Substitutions in a minibinder against a CENP-V/GFA domain-containing protein

The target was a CENP-V/GFA domain-containing protein from Gammaproteobacteria.

Target sequence: MTAITGSCVCQAVKFSVEDQFLYAGYCHCSLCRKASGAAGTAIGGIQADKFRVLSGQAQIKRFVRSAESVTCFCTNCGSTLFGEKPASGLIHVRYGALDSSPSLRPQAHMHVASKPDWYEITDTLPQFSEFPPM

Starting binder sequence: VNDDEASDSQIRFMFVQLFEMYANMKNEEYDKDGEGLGEYSERFRRRYRRLKRLLRKRGKFSESIDEALKELLKNGDDEAYYDFVIKLLQ

This is the structural model for those sequences.
Amino acid sequence: MTAITGSCVCQAVKFSVEDQFLYAGYCHCSLCRKASGAAGTAIGGIQADKFRVLSGQAQIKRFVRSAESVTCFCTNCGSTLFGEKPASGLIHVRYGALDSSPSLRPQAHMHVASKPDWYEITDTLPQFSEFPPM
Amino acid sequence: VNDDEASDSQIRFMFVQLFEMYANMKNEEYDKDGEGLGEYSERFRRRYRRLKRLLRKRGKFSESIDEALKELLKNGDDEAYYDFVIKLLQ
């Protein structure tokens, strides 16, 4: 009962995660905006060994910008589903692709400096202009 | 977000960043010459110091925790490292 499924619009791609996201937040960077067609998207980071493609592997296309910027989408319907972060051992799952709600809700807004001015954040979550400083 | 208000999710994210920093230090070509290590070492030390401070405020830091985290980072086993961090914050 800890598994949460996700899918694309056309249902060709299905995946599962354990309900154990390490972190979650809203990303407003230009890549996330253009990939989603929205002001930003909710993303959760999960250990790769807690993520599994259930079906439709042949329909998953990887858009590679760099080793640490890989966006995976369905070739049939265009749904953006997850990203790969191999140096960290993580998958960045698009919360909008999940079929049910994970227990960890988004906790912050990231890359707010790249947020479009036609969209206003109305919650009280912390906002970071880029990523939290290291 | 200041140290007093950091959520578990934010602390876990900082541990993810720490793991990435260590992995990059370990794999850097200039490790052999030592010239690049100063910058990564300084950034790594600063971030680790901040994480230790956050854990201490929650009563969740000790010498044994410090030793375990350093060993897990050295091993490069992301699964074991994240499992440890999850349990530490529970």

All structures and binding outcomes described here came from computational prediction, and none was measured.

The first candidate carried D78E, in helix 4 of the binder. As far as binding the target went, it was predicted to be strongly detrimental. D78 had only grazed target Q47, S88 and G89, and with glutamate in its place the binder could no longer be positioned with confidence. The substitution kept the negative charge and added just a methylene, so the faint original contacts did not explain so large a drop. The starting design remained the parent, the sequence on which the next candidate was built.

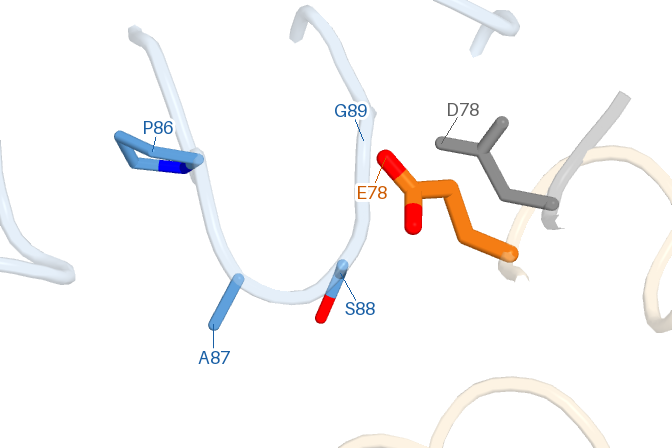
Binder D78E beside target P86, A87, S88 and G89, with the old side chain gray, the new one orange and target residues blue. These views use one predicted model apiece and draw its polar contacts as dashes; some don't hold up in repeat predictions, and the text doesn't count them.

The second candidate combined F19V in helix 1, R47F in helix 2 and D78K in helix 4. The set seemed to help predicted binding a great deal. Binder V19 rested against target S88, as the phenylalanine had. Binder F47 gave up the arginine's hydrogen bonds to the backbone of target P133 and M134 but still packed against M134, a good partner for an aromatic ring. Binder K78 lay against target A87 and S88, on a loop the aspartate had hardly reached. Elsewhere, binder E20 picked up target A87 and lost its hydrogen bond to S88, and binder V1 left target P126.

Taken with D78E, this suggested that the loop suited a lysine better than an acid, although none of the three substitutions could be credited separately. All three were carried forward in the new parent.

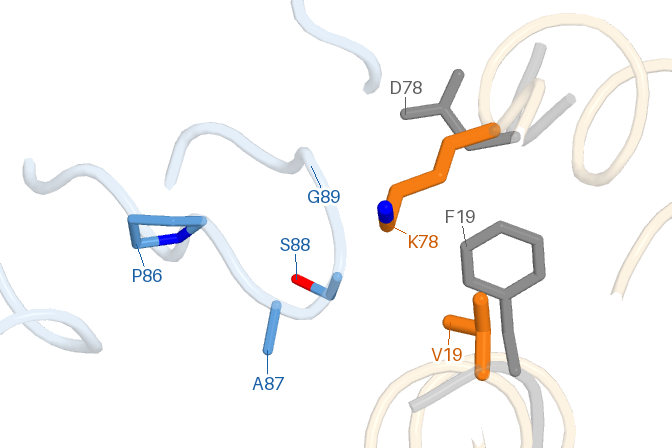
Binder D78K and F19V with target P86, A87, S88 and G89.

Next came V16P, in helix 1. Under this substitution, predicted affinity for the target went down. The proline touched target Y23 and L90 just as the valine had, but its binder neighbors lost packing: R12 against target L22, V19 against target S88 and E20 against target A87. Binder Q17 gained a contact with target F131 and binder D83 a salt bridge to target K50, evidently without making up the difference. Proline has no backbone NH to donate within a helix, so it may have distorted this stretch. The parent was kept.

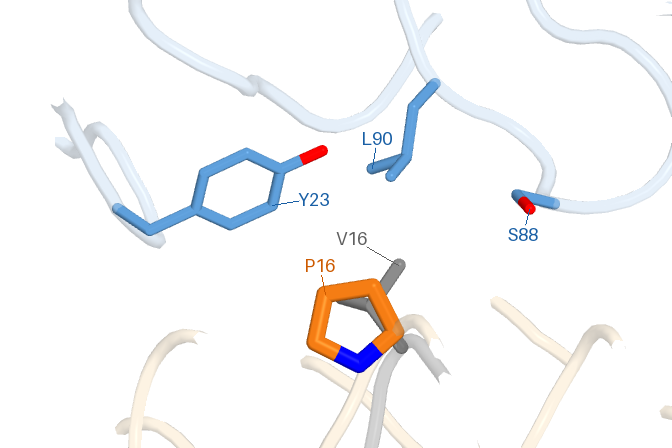
Binder V16P with target Y23, S88 and L90.

The fourth candidate had S9I and F15L in helix 1 and I86L in helix 4. For this variant, modelled binding improved. In the parent, binder S9 had only brushed the target around L22 to A24, L104 and Q107, whereas I9 packed against target Q107 and P126. A larger nonpolar side chain plausibly made better use of the proline ring there. Binder L86 kept the isoleucine's contact with target L22 and added Q20, while position 15 had no consistent target contact before or after.

Binder V1 also regained target P126, binder R12 settled against target Y23 and binder F13 reached target A108. In exchange, binder V16 lost target L90 and binder E20 came away from target A87 and S88. The substitutions shared the credit, and this candidate became the parent.

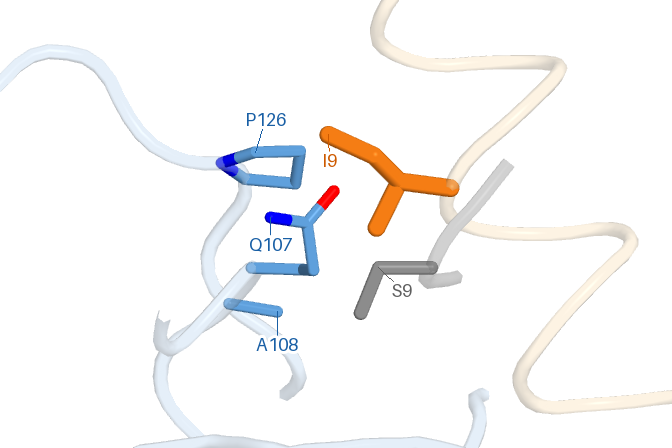
Binder S9I with target Q107, A108 and P126, the old binder superimposed on the new pose.

V16P was then tried on this parent, and the prediction marked it as a worse binder. The valine had touched target Y23. The proline kept that contact, added target L90 and came with a hydrogen bond from its backbone to target S88. Further back along helix 1, however, binder I9, R12 and F13 lost their packing against target P126, Y23 and F128, respectively. A local gain again seemed to be outweighed by a disturbance of the helix, and the substitution was dropped.

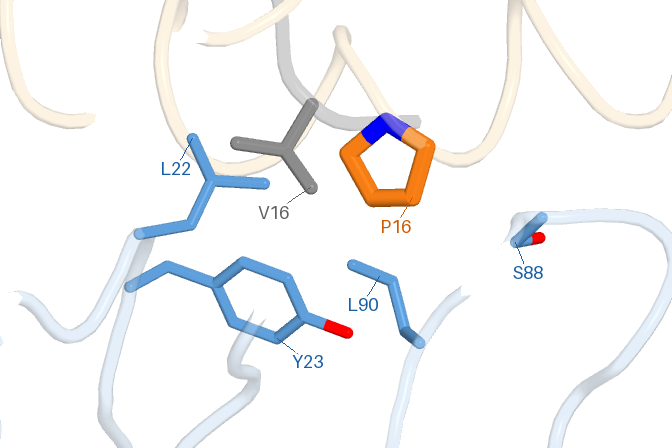
Binder V16P among target L22, Y23, S88 and L90.

The sixth candidate brought A6N and Q10A in helix 1 together with Y82A in helix 4. Once these were in the sequence, expected affinity was much lower. Binder Y82 had lain against target L22, Q47 and L90 and hydrogen bonded to the backbone of S88, and alanine made no lasting contact at all. Binder N6 engaged target P126 more than the alanine had, while binder A10 kept target F128 but lost P133. The pose shifted, with binder F13 leaving target A108 and F128 and meeting A24, and binder Q17 leaving target F131. Removing the tyrosine ring from a leucine-lined patch was the likeliest cause, though it was not tested alone. The parent stood.

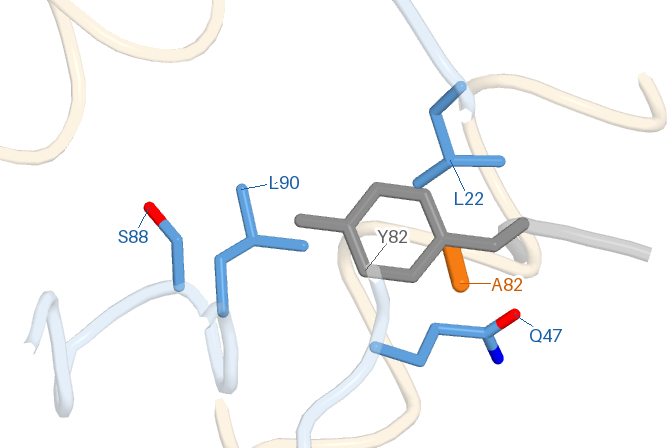
Binder Y82A with target L22, Q47, S88 and L90.

The seventh candidate changed helix 1 with I9F, Q10W and R12L. As far as predicted binding went, the combination was highly detrimental. Both aromatics found partners: binder F9 touched target Y23, Q107, A108 and M110, though no longer P126, and binder W10 added target P132 to F128 and P133. But binder L12 scarcely reached target L22, whereas the arginine had hydrogen bonded to its backbone and packed against L22 and Y23. Binder V16 regained target L90, while binder F13 lost target Y23, A108 and F128. F9 may have competed for the surface F13 had occupied, and a leucine side chain could not replace the hydrogen bond. Nothing was carried forward.

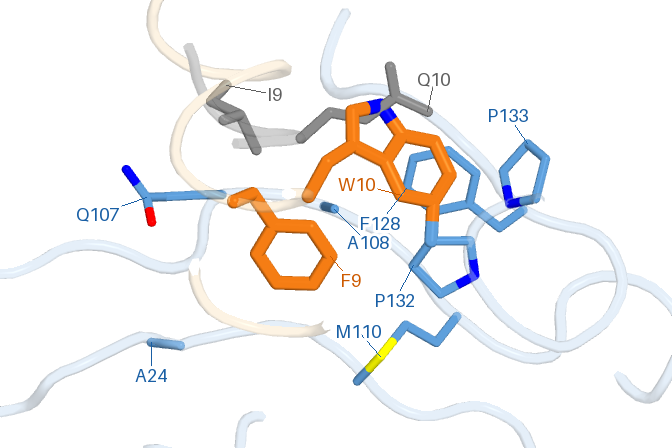
Binder I9F and Q10W with target Q107, A108, M110, F128, P132 and P133.

The eighth candidate carried V1L at the N terminus, F13I in helix 1 and Y82N in helix 4. For this variant, computed binding deteriorated sharply. Binder V1 had hydrogen bonded through its backbone to target T124 and rested on P126, but L1 sat against target Q107 instead. Binder F13 had been surrounded by target Y23, A108, M110, F128 and F131, and isoleucine kept only Y23 and M110. Binder N82 just skimmed target Q47 and S88. The pose moved, taking binder I9 off target P126 and binder K78 off target S88. The smaller side chains at 13 and 82 probably could not fill the hydrophobic spaces the rings had left. The parent was retained.

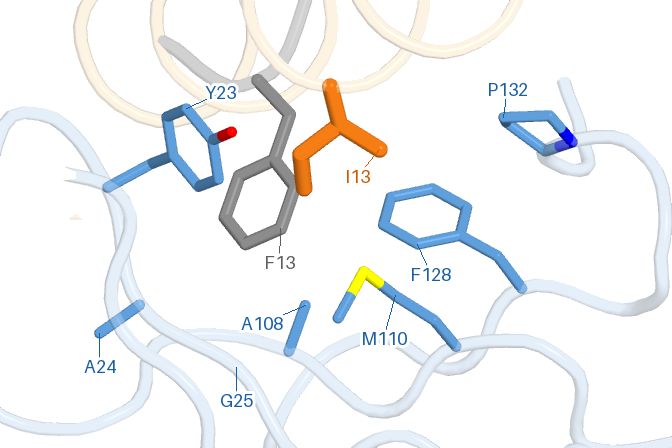
Binder F13I with target Y23, A24, G25, A108, M110, F128 and P132.

The ninth candidate, with R12Q and E20D in helix 1 and Y82I in helix 4, was predicted to be a much worse binder. No reliable pose emerged, so only the old contacts offered any guidance. Binder R12 and Y82 had each combined packing with a hydrogen bond to the target backbone, at L22 and S88 respectively. Glutamine is shorter than arginine and uncharged, and isoleucine has neither ring nor hydroxyl, so either loss could have mattered. E20D kept an acid at a position that had been near target E68. This candidate was discarded.

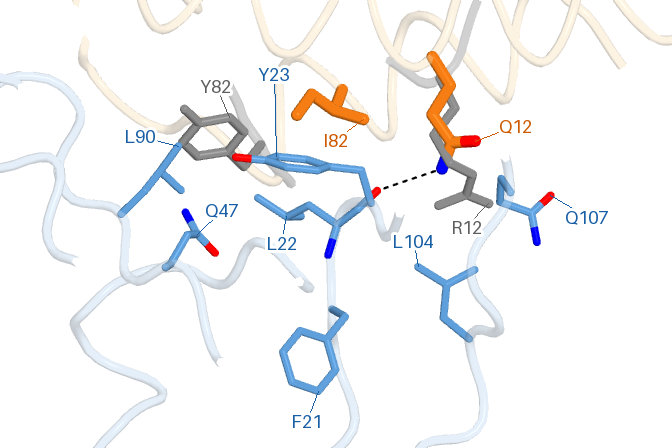
Binder R12Q and Y82I with target F21, L22, Y23, Q47, L90, L104 and Q107.

The tenth candidate introduced A6R and E20T in helix 1 and E79R in helix 4. With these in the sequence, predicted affinity was about unchanged. Binder E20 and E79 had sat near like charges, target E68 and D49. Now binder T20 hydrogen bonded to target S88, binder R79 formed a salt bridge with target D49, and binder R6 packed against target P126. Binder K78 traded its contact with target G89 for a hydrogen bond to the backbone of A87. These attractive contacts did not explain the flat result, although exposed polar pairs often gain little because water competes for them. The parent stayed as it was.

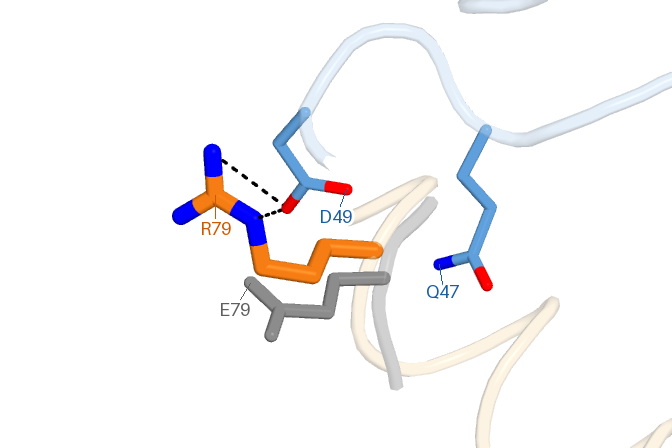
Binder E79R with target Q47 and D49.

The eleventh candidate had M14W and V16A in helix 1 and Y82F in helix 4. For modelled binding to the target, this set was very detrimental. Binder M14 had touched target P132, and the tryptophan spread over P132, P133 and M134, hydrogen bonding to the backbone of both prolines. Binder A16 still touched target Y23. Binder F82 kept the ring's packing against target L22, Q47 and L90 but lost the hydrogen bond to S88. Binder F13 also slipped off target A108 and F128, and binder K78 off target G89. The missing hydroxyl, the smaller residue at 16 or a helix displaced by tryptophan could each have contributed. None was kept.

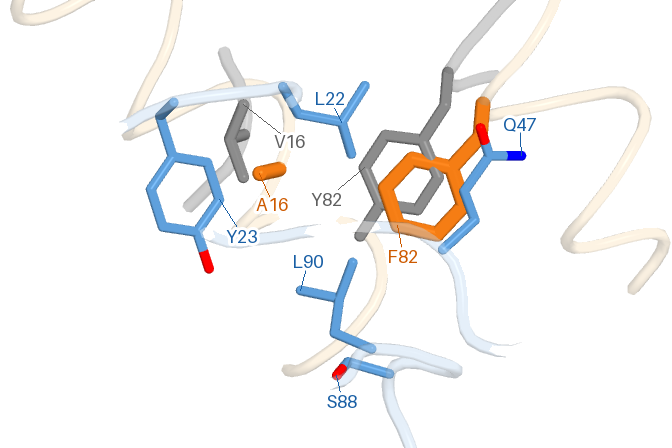
Binder Y82F and V16A with target L22, Y23, Q47, S88 and L90.

The twelfth candidate was Q10K alone, in helix 1, and it appeared to help predicted binding. The lysine packed against target F128 and P133, just as the glutamine had, so the contacts did not reveal why. Its longer run of methylenes may have suited those rings, or its charge may have helped. Here the gain could be assigned to a single substitution, and the candidate became the parent.

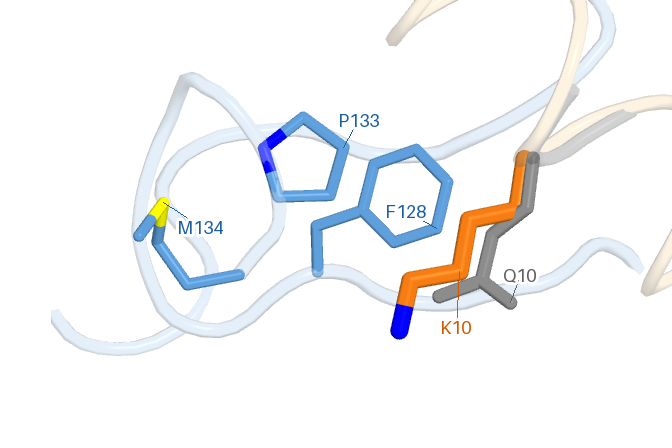
Binder Q10K with target F128, P133 and M134.

The thirteenth candidate joined V16P to E63K and K70R, both in helix 3. Under these substitutions, computed affinity went down steeply. Neither helix 3 position had a stable target contact before or after. Binder V16 had packed against target L22 and Y23, while P16 touched Y23 and L90 and made its backbone hydrogen bond to target S88. Binder K78 gained hydrogen bonds to the backbone of target P86 and A87, but binder V1 lost its hold on target T124 and P126. The binder seemed to tighten at one end of the site while letting go at the other. The parent was unchanged.

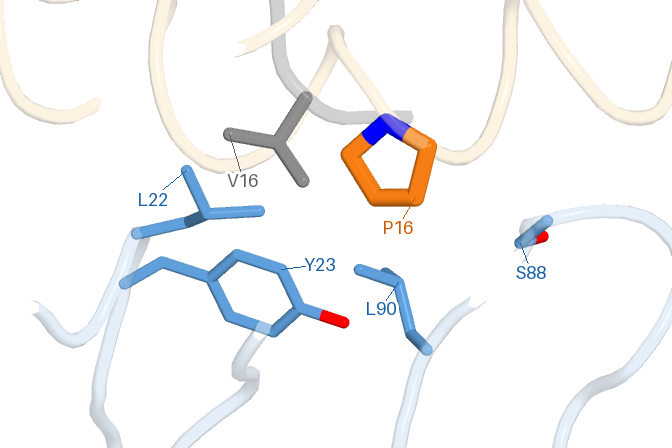
Binder V16P next to target L22, Y23, S88 and L90.

The fourteenth candidate was V16P by itself on the same parent. For this variant, predicted binding deteriorated, though less severely. Binder P16 and K78 made the same new contacts as in the previous candidate, while binder V1 lost its hydrogen bonds to target T124 and binder I9 lost target P126. Proline was therefore enough to do harm, and the helix 3 substitutions had apparently added to it without directly engaging the target. Valine stayed.

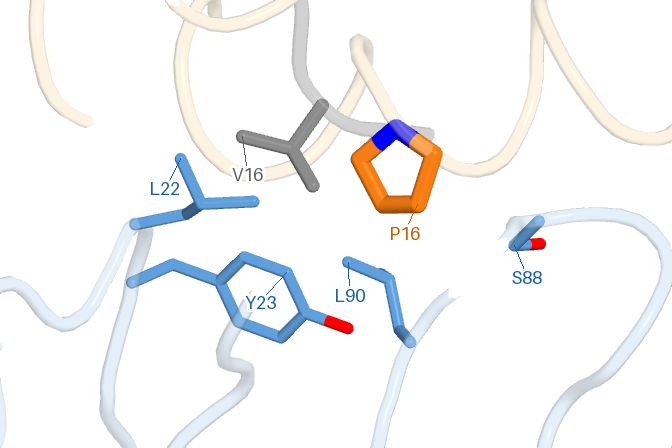
Binder V16P shown against target L22, Y23, S88 and L90.

The fifteenth candidate combined V16P and A23V in helix 1 with K70R in helix 3, and was computed to be a worse binder than the parent. Binder position 23 only grazed target A87 with either side chain, and R70 had no consistent target contact. The changes at binder P16 and K78 recurred, and binder E20 came against target E68. Binder V1 again lost its hydrogen bonds to target T124, and binder R12 lost its hydrogen bond to target Q107. The resemblance to V16P alone cast some suspicion on E63K for the earlier, steeper drop, without isolating it. The parent was kept.

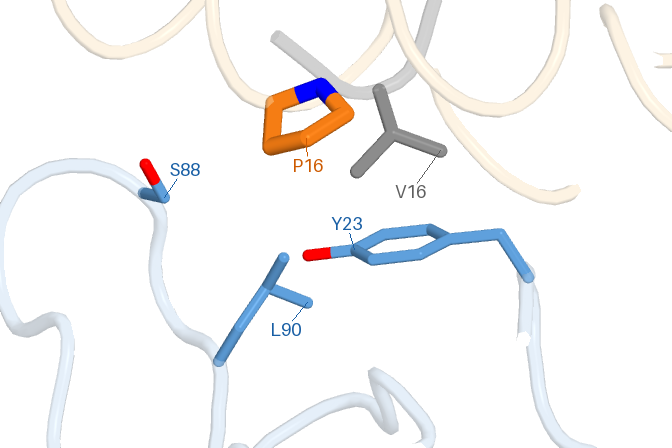
Binder V16P with target Y23, S88 and L90, the old binder superimposed on the new pose.

The sixteenth candidate put A6F, R12E and F13L into helix 1. Once they were in, expected affinity was far lower. The binder could not be placed with confidence. In the parent, binder A6 had hardly touched target P126, but binder R12 had hydrogen bonded to target Q107 and the backbone of L22 while lying against Y23. Binder F13 had been nested among target Y23, A108, M110, F128, F131 and P133. A carboxylate cannot donate the arginine's hydrogen bonds and leucine offers less surface than phenylalanine, so these two were the more plausible culprits. The substitutions were not adopted.

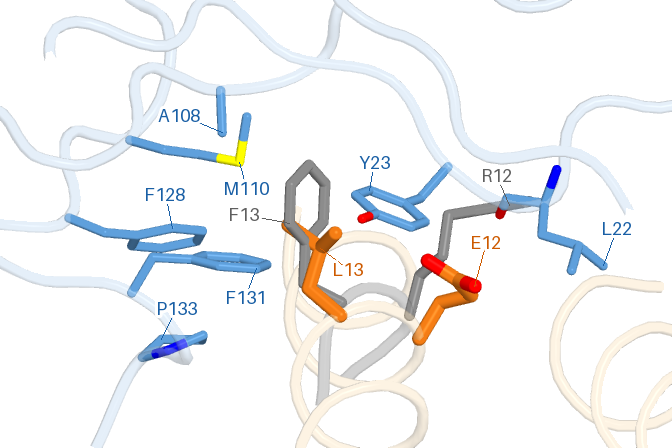
Binder F13L and R12E with target L22, Y23, A108, M110, F128, F131 and P133, the variant superimposed on the parent's pose.

The best design overall was the twelfth candidate, predicted to bind far better than the start and with a confidently modelled interface. It carried S9I, Q10K, F15L, F19V, R47F, D78K and I86L.

Final binder sequence: VNDDEASDIKIRFMLVQLVEMYANMKNEEYDKDGEGLGEYSERFRRFYRRLKRLLRKRGKFSESIDEALKELLKNGDKEAYYDFVLKLLQ

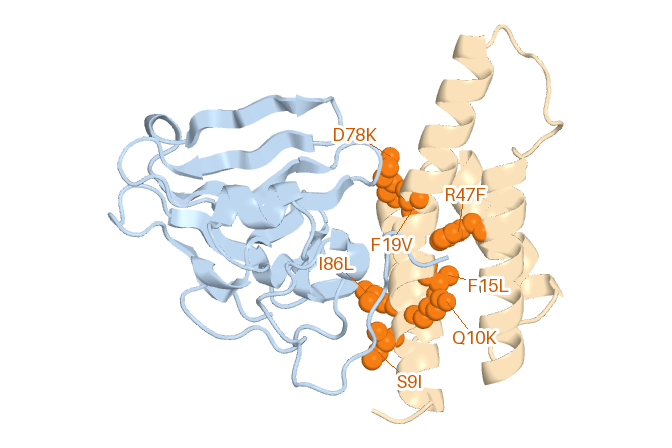
The whole final complex, with the target pale blue, the binder pale orange and the side chains that differ from the start as orange spheres.

The predictions favored an interface carried by binder helices 1 and 4. At its center were a phenylalanine at 13 in the target's hydrophobic patch around Y23, M110 and F128, an arginine at 12 donating to the backbone of target L22, and a tyrosine at 82 covering target L22 and L90 while bonding to S88. Every candidate that replaced any of them fared far worse, though always with other substitutions present. Around them, the favored design had a branched aliphatic residue at 9 against target P126, lysine at 10 along target F128 and P133, valines at 16 and 19, an aromatic at 47 against target M134, lysine at 78 beside the target's S88 loop, and leucine at 86 against target Q20 and L22.

The predictions argued against proline at binder position 16, glutamate at 78 and, less certainly, bulky aromatics at 9, 10 or 14, which accompanied losses at binder F13. Relieving the like-charge pairs at binder positions 20 and 79 brought no net benefit in the combination tried. Preserving the central contacts seemed to count for more than adding new ones around them.